# Substitutions in a minibinder against an Aspergillus protein

The target was a serine aminopeptidase S33 domain-containing protein from Aspergillus.

Target sequence: MATSSSSSFNLSNGLEVYSRVWEPTETPKAHIAFMHGFSDRSDHYDPFFTQLATNYPIKVHAWDRRGWGKTIKTKADLGDIGQTPQILREINEALKHIASTIPDIQRTPLFLMGHSMGGQESACYLLSKDSELSGSRPPIAGWILDAPYIGLDPASHPNWLVVKVGKLVANLIPKFKWKQPLNIEFASRDRGVQELYKNDPLCHNTGTLEGLDALLQRESDLTTLSQSDKPAPEHLATRLPCPVLWAHGSKDMITSYTISKQLYDRLEPYNESDADAKTWKSFEGGYHQIHGEPDGMKEEYLRDIGEWVVKMTTKRVDA

Starting binder sequence: MTKEELKKEIAAYAGFGAFRYEQNGGDEDAAIDYLERFVRNAKADKYTDEELQAMLDREREASK

Co-folded model of the target and the binder:
């Protein structure tokens, strides 16, 4: 049975980050760095990642990002989620920290995985043309996307007037905290999952106006990128830097399945000759949190991840 | 209240007020235009303390 442990590490800007690691029962052959979504945190993935590390020789590393989960130390920290340049630098530092713990990253590679907003942020990170980020990024052997926030489903669109007012007010009160509730019934068909989030005070649904504005700007950038008849934003690449496994529930009413697929289709494979460069996995009838979905779906998803990571690792090491 | 506190209070009231105008059949475009002008001028420090206090008093009265 795999084990997990929690600890912390410090970023160069002084932020102490809560981290959680799931250790496989055998020597790891691959590593996943996992990024949680909005109003989410690493500990909620304990059942899923424990099972993954039990069934596959994969070590999983997760951390709670600024403003979220157990990285929160004070009321002021809660929901102070940062703006995009800081967010991307902190992701880069966290990944470099994780990579530094891997004795031979060329033989036991690191994969990046993001769910929801974590998927959005991982996309802005991996597709960034900023040479400071791309030049210092640790080697990432593959990218896993789990219901990424490219655009919102119509059922979750915020009121246009609220958005307009919020952007204006952010000019004077950028640190003002706004509670952006999500419909918990859209998270999963499983009531236990719904109750877990409903009852967790660290899943606070809150962001600063400047942080929420940055989140909306990232959505706008990635939605624009998904539209193949429009030029890509200048700061984002259209070619994948590595293979991708892209998963989305077909009934996700939080993040748009359709826009997610559009971005998937638009992105060029890292290698035109590799049939495995892009893999799309639709979970028919699945809601937002595929890893918590009932009726065998979360088990299928777990196998898809484990087998894909092992396959990509074997191809990379044998090449 | 400090000048900065007055600006923040006015922005909060005016922001919420724009939403309330729309709900009561008001002109949401006019409310947004007002908020935009206020934000621009407040950032440029174009208001006196007395002007900001009067604006806050009007916002509070309107929210009753």
């Amino acid at each position: 049975m795999a084990t997990s442990s929690s600890s912390s590490f410090n970023l160069s800007n002084g932020l102490e980050v809560y981290s959680r690691v799931w250790e496989p029962t055998e020597t790891p052959k691959a590593h996943i760095a996992f990024m949680h979504g909005f109003s989410d945190r690493s500990d909620h993935y304990d059942p899923f990642f424990t099972q993954l590390a039990t069934n596959y020789p994969i070590k999983v590393h997760a951390w709670d990002r600024r403003g979220w989960g157990k990285t929160i130390k004070t009321k002021a920290d809660l929901g102070d989620i940062g703006q995009t340049p800081q967010i991307l630098r902190e992701i880069n530092e966290a990944l470099k920290h994780i990579a530094s713990t891997i004795p031979d990253i060329q033989r036991t590679p690191l994969f990046l995985m993001g769910h929801s907003m974590g998927g959005q942020e991982s996309a802005c990170y991996l597709l960034s043309k900023d040479s400071e980020l791309s030049g210092s990024r640790p080697p990432i052997a593959g990218w896993i996307l789990d219901a990424p926030y490219i655009g919102l489903d119509p059922a979750s669109h915020p009121n246009w007037l609220v958005v307009k007012v919020g952007k204006l007010v952010a000019n004077l009160i950028p640190k003002f905290k706004w509670k952006q509730p999500l419909n918990i019934e859209f998270a999963s068909r499983d009531r236990g999952v719904q109750e877990l989030y409903k009852n967790d005070p660290l899943c606070h649904n809150t962001g600063t106006l400047e942080g929420l504005d940055a989140l909306l700007q990232r959505e706008s950038d990635l939605t624009t990128l998904s539209q193949s008849d429009k030029p890509a934003p200048e700061h984002l690449a259209t070619r994948l830097p590595c293979p991708v496994l892209w998963a989305h529930g077909s009934k996700d009413m939080i993040t748009s399945y359709t826009i997610s697929k559009q971005l998937y289709d638009r992105l060029e494979p890292y290698n035109e000759s590799d049939a495995d460069a892009k893999t799309w996995k639709s979970f028919e009838g699945g809601y937002h949190q595929i890893h918590g979905e009932p009726d065998g779906m979360k088990e299928e998803y777990l196998r898809d991840i484990g087998e894909w990571v092992v396959k990509m690792t074997t191809k990379r090491v044998d090449a | 209240m400090t000048k900065e506190e007055l600006k923040k209070e006015i922005a909060a009231y005016a922001g919420f007020g724009a939403f309330r105008y729309e709900q009561n059949g008001g002109d949401e475009d006019a409310a947004i235009d007002y908020l935009e002008r206020f934000v621009r001028n407040a950032k440029a420090d174009k208001y006196t303390d007395e002007e900001l206090q009067a604006m806050l008093d009007r916002e509070r009265e309107a929210s009753k």

All structures and binding outcomes here were predicted by computer, and none was measured.

## 1. E22V

Mutant E22V had far higher predicted affinity than the starting design. Position 22, in the binder's first helix, lay against target L161 both before and after, while binder V39 gained a contact with target L168. A nonpolar valine probably suited the leucine better than a charged glutamate did. This mutant became the incumbent, the design on which further substitutions were made.

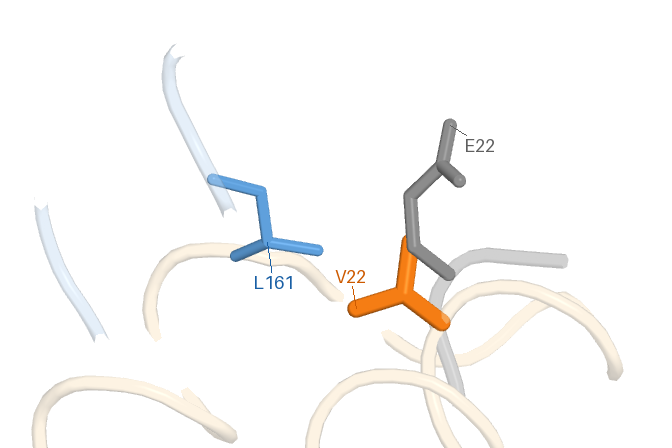
E22V beside target L161, with the old side chain gray, the new one orange and the target blue. These views use one predicted model apiece and draw its polar contacts as dashes; the discussion ignores those that don't recur across predictions.

## 2. A12S/V39F/K43Q

Modeling suggested that A12S/V39F/K43Q greatly loosened binding. In the incumbent, A12 grazed target I173, V39 rested against target L168, N171 and L172, and K43 hydrogen-bonded to target N171. The mutant could not be placed reliably. Phenylalanine may have crowded the valine's site, but the three effects could not be separated. The incumbent stayed.

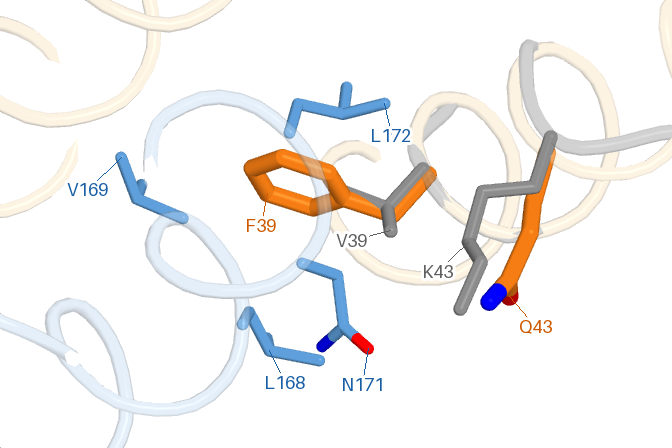
V39F and K43Q laid onto the incumbent's pose, with target L168, V169, N171 and L172.

## 3. A11F/F19I

Next came A11F/F19I, which sharply worsened predicted binding and was dropped. Binder A11 had touched target L172, and binder F19 had covered target L161, V162 and V165. No dependable complex emerged. One possible reading was that an aromatic ring did not fit where alanine had sat, although neither substitution was tested alone.

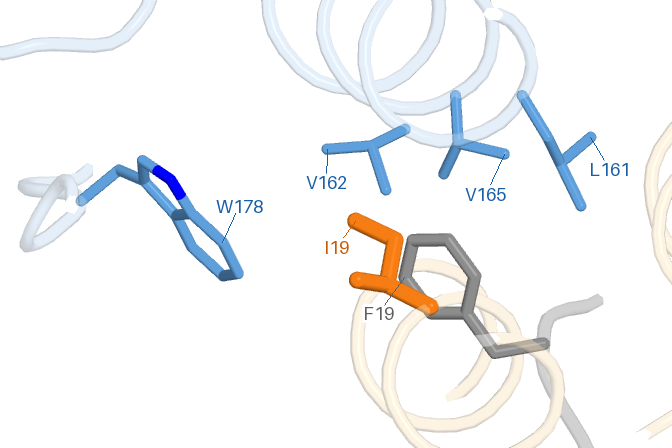
F19I with target L161, V162, V165 and W178.

## 4. A11G

A11G was strongly unfavorable for predicted binding. Alanine had pressed against target L172, whereas glycine only brushed target V169 and L172. Binder A42 also lost its contact with that leucine, and binder K43 its hydrogen bond to target N171. Removing the methyl group probably cost nonpolar packing and may have made the first helix less stable. Alanine was retained.

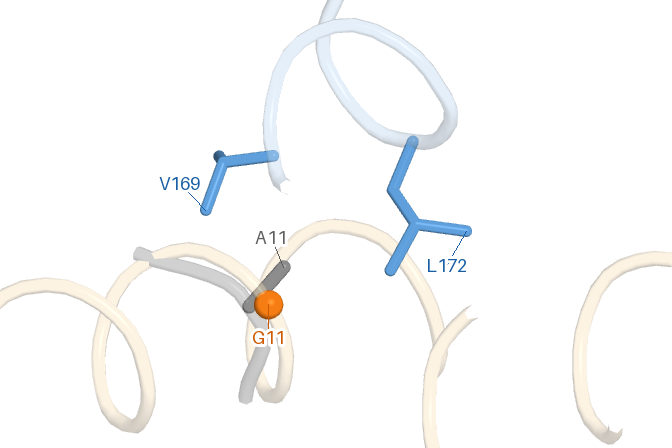
A11G with target V169 and L172.

## 5. F19S/E36W

With F19S/E36W, predicted binding moved steeply downward, and the incumbent stood. Binder F19 had met target L161, V162 and V165, while E36, in the binder's second helix, had lain against target L168. The mutant's placement was uncertain. Serine plausibly left a hydrophobic patch uncovered, though the bulky tryptophan could also have contributed.

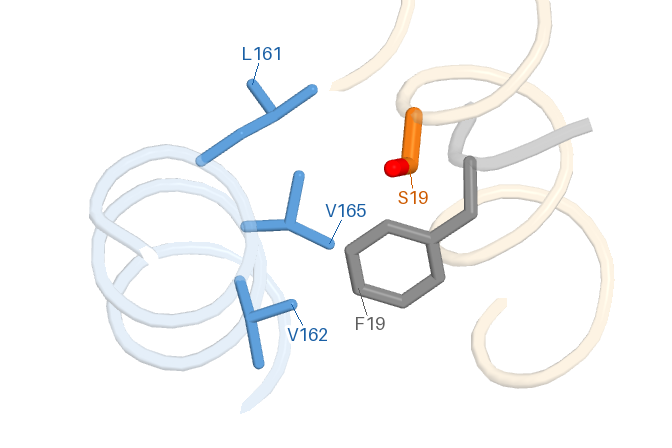
F19S with target L161, V162 and V165.

## 6. A12V/I32L

Here A12V/I32L was examined, and predicted binding was enhanced. Binder A12 had scarcely reached target I173, but valine made contact with target F176. At binder position 32, the change to leucine shifted the contact from target L161 to K164. The added nonpolar surface against F176 may have helped, but the gain belonged to the pair.

It came even though binder V39 lost target L168 and binder K43 lost its hydrogen bond to target N171, so that bond appeared dispensable. Both substitutions joined E22V in the incumbent.

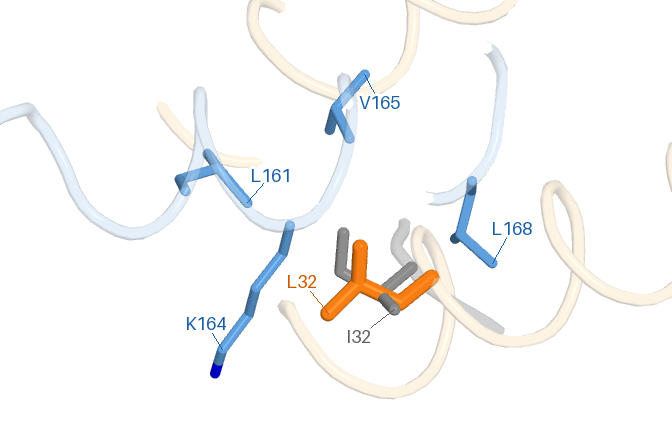
I32L with target L161, K164, V165 and L168.

## 7. A11K/V39E

Mutant A11K/V39E had far lower computed affinity than the incumbent and was discarded. Binder A11 had adjoined target L172 and I173, and binder V39 had adjoined target N171 and L172. The model found no convincing arrangement for the mutant. Both substitutions introduced charge beside a target leucine, where shedding water would probably have been costly.

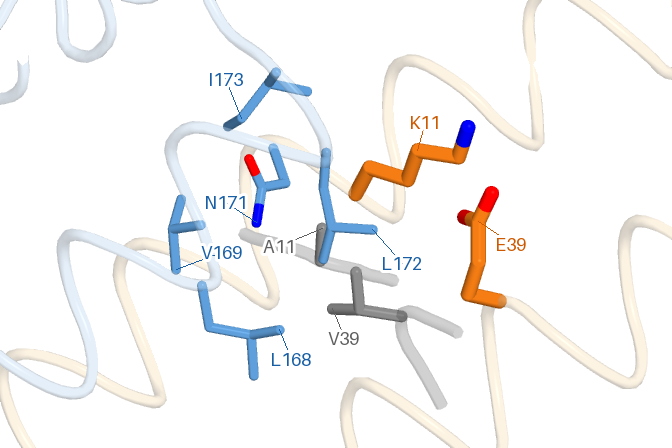
A11K and V39E with target L168, V169, N171, L172 and I173.

## 8. K8R/E36D/V39K

The model indicated that K8R/E36D/V39K loosened binding considerably. In the incumbent, K8 touched target I173, E36 touched target L168, and V39 touched target N171 and L172. The new contacts could not be established. K8R and E36D preserved charge, making the new charge at position 39 the likeliest cause, though an unproven one. None was kept.

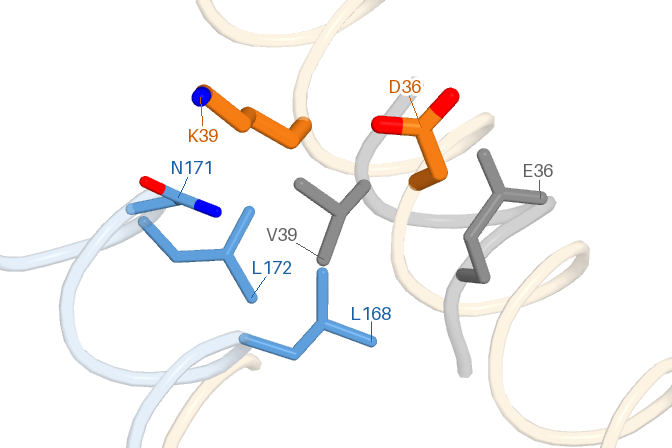
V39K and E36D with target L168, N171 and L172.

## 9. A18V/F19I/A30P

Next came A18V/F19I/A30P, which improved predicted binding. Binder A18 had only skimmed target V165, and valine settled against it. Isoleucine at binder position 19 kept target L161 and V162 and also reached V165. Binder position 30 made no consistent target contact as either alanine or proline.

Closer packing around target V165 offered a reasonable explanation, although proline could have acted indirectly on the second helix. All three entered the incumbent. The presence of F19I here also pointed toward A11F as the problem in mutant 3.

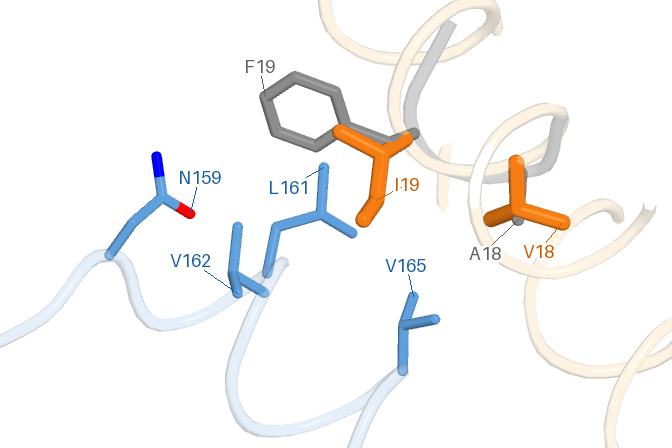
F19I and A18V with target N159, L161, V162 and V165.

## 10. K43L

K43L was highly unfavorable for modeled binding, so lysine stayed. It had lain along target N171 and L172, and with leucine the binder had no trustworthy position on the target. The contacts did not explain so large a loss, since the incumbent already lacked the hydrogen bond to N171. A long side chain with a charged tip may have suited this partly polar site.

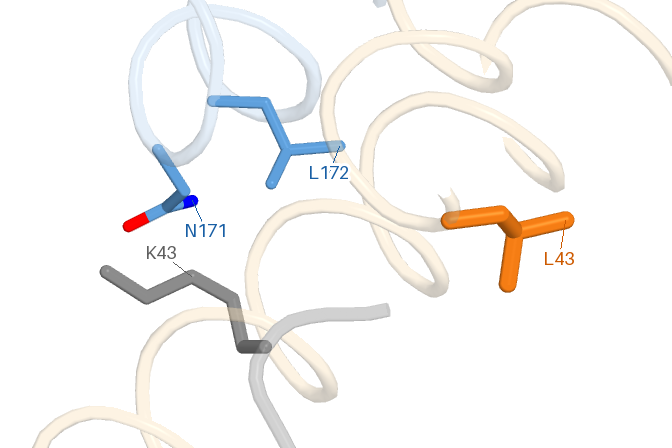
K43L laid onto the incumbent's pose, with target N171 and L172.

## 11. F38K

F38K sent predicted binding sharply downward and was not kept. Phenylalanine had leaned on target L172, whereas lysine found no lasting target partner. Binder K7 picked up L172, but binder A11, F16 and V18 lost their contacts with target L172, F176 and V165, respectively. These losses along the first helix suggested that the ring, on the second, helped hold both helices in position.

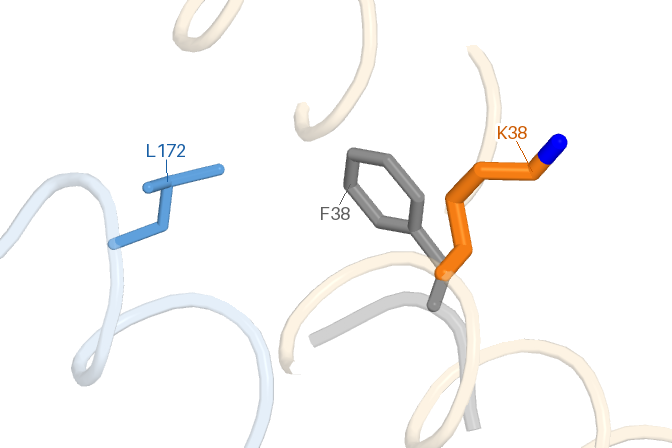
F38K with target L172.

## 12. E36D

When E36D was examined alone, predicted binding was essentially unaffected. The shorter aspartate still reached target L168, although binder V39 lost its contact with target N171. Either acidic side chain seemed adequate, which made E36D a less likely cause of the loss in mutant 8. The incumbent kept glutamate.

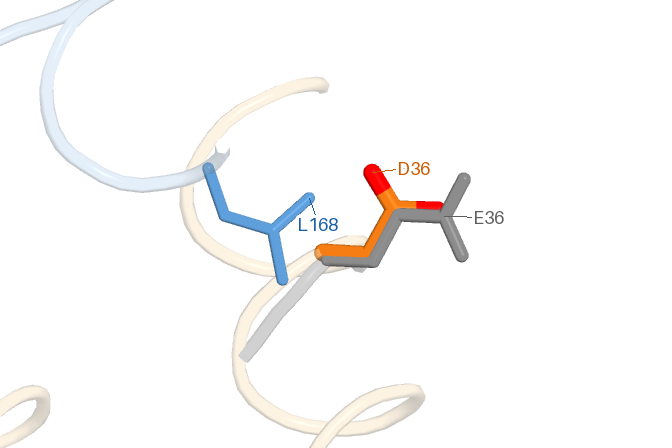
E36D with target L168.

## 13. I19L

Mutant I19L had a predicted affinity similar to the incumbent's. Leucine covered target L161, V162 and V165 just as isoleucine had, and binder L32 gained a contact with target L161. The patch apparently accepted either branching pattern in a hydrophobic side chain of this size. Isoleucine remained.

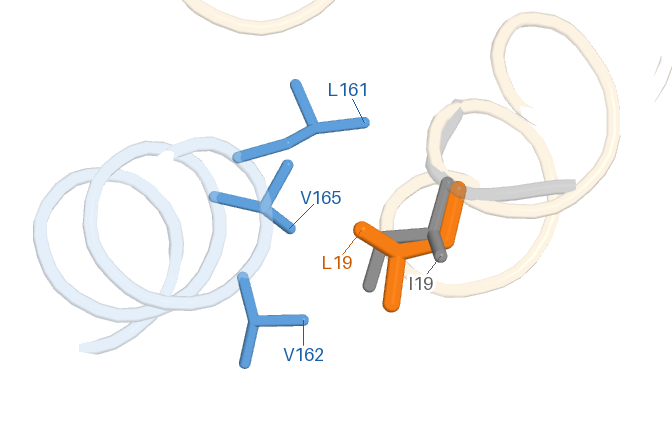
I19L with target L161, V162 and V165.

## 14. G15A/K43L

Modeling suggested that G15A/K43L left binding much looser, and the pair was set aside. Binder G15 had lightly touched target V165 and V169, while binder K43 had met target N171 and L172. No reliable geometry was obtained. Because K43L alone had already caused a large predicted loss, this mutant revealed little about whether position 15 had room for a methyl group.

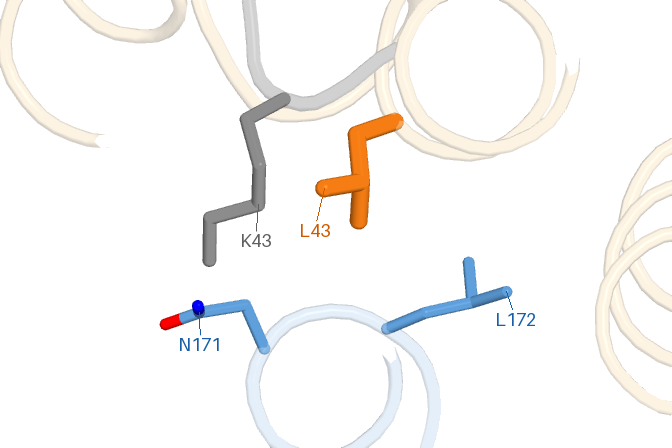
K43L with target N171 and L172.

## 15. V22R/V39Y

Next came V22R/V39Y, which greatly worsened predicted binding. Binder V22 had sat against target L161, and binder V39 against target N171 and L172. The mutant's contacts were unresolved. Arginine restored charge where removing it had helped, and tyrosine put a large ring in a valine's place, so either could have been responsible. Both valines stayed.

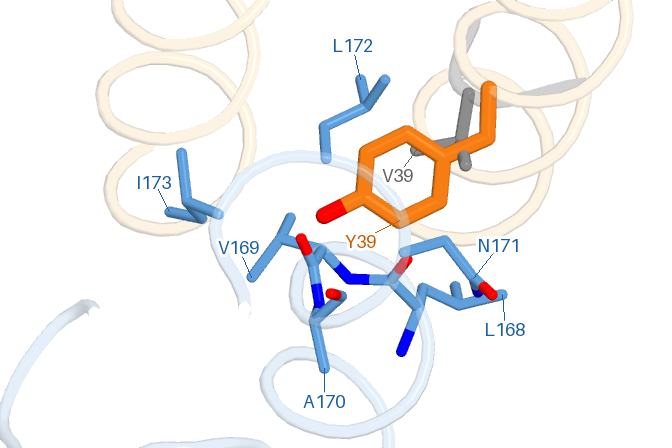
V39Y laid onto the incumbent's pose, with target L168, V169, A170, N171, L172 and I173.

## 16. E28V

E28V was roughly neutral for predicted binding. Glutamate had touched target L161 and formed a salt bridge with target K164, whereas valine rested against target W160. The new nonpolar contact may have offset the lost ones, or the position may simply have contributed little. The incumbent was unchanged.

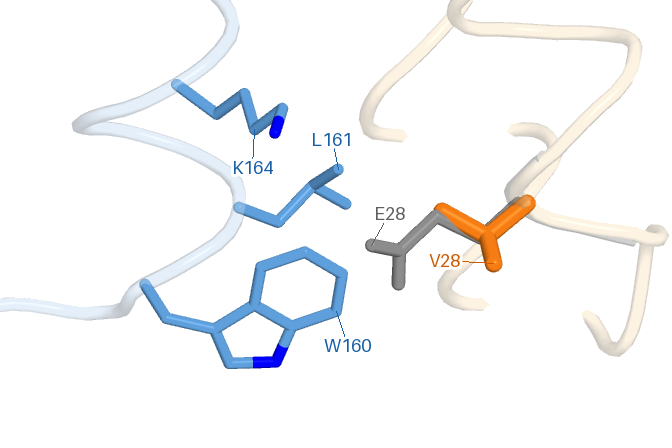
E28V with target W160, L161 and K164.

## The final design and what the predictions favored

The best design overall was mutant 9, carrying A12V/A18V/F19I/E22V/A30P/I32L relative to the start. Its predicted binding was far better than the starting design's, and its interface was modeled with confidence.

Final binder sequence: MTKEELKKEIAVYAGFGVIRYVQNGGDEDPALDYLERFVRNAKADKYTDEELQAMLDREREASK

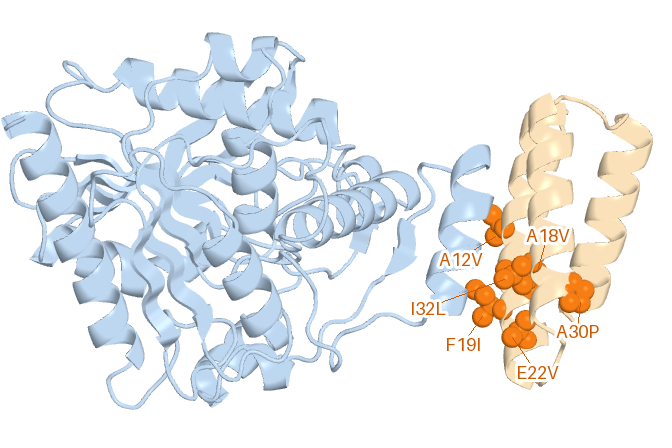
The whole final complex, with the target pale blue, the binder pale orange and side chains that differ from the start as orange spheres.

The predictions favored a largely nonpolar, two-helix face against the target helix spanning L161 to L172. Around target L161, V162 and V165, that meant aliphatic binder residues: valine at 18 and 22, and isoleucine or leucine at 19. Binder V12 and F16 extended the face to target F176, with F16 also reaching target W178. Binder L32 met target K164, and binder L35, never varied, covered target V165, L168 and V169. Of the retained substitutions, only E22V showed its benefit in isolation.

Around target L172, the predictions favored a small alanine at binder position 11, phenylalanine at 38, a compact valine at 39 and lysine at 43. Binder positions 28 and 36 were more permissive, accepting valine and aspartate, respectively, in place of glutamate.

Single substitutions argued against glycine at binder position 11, glutamate at 22, lysine at 38 and leucine at 43. Less directly, through combined substitutions, the predictions also favored avoiding serine at 19 and keeping charged or aromatic side chains out of positions 11 and 39.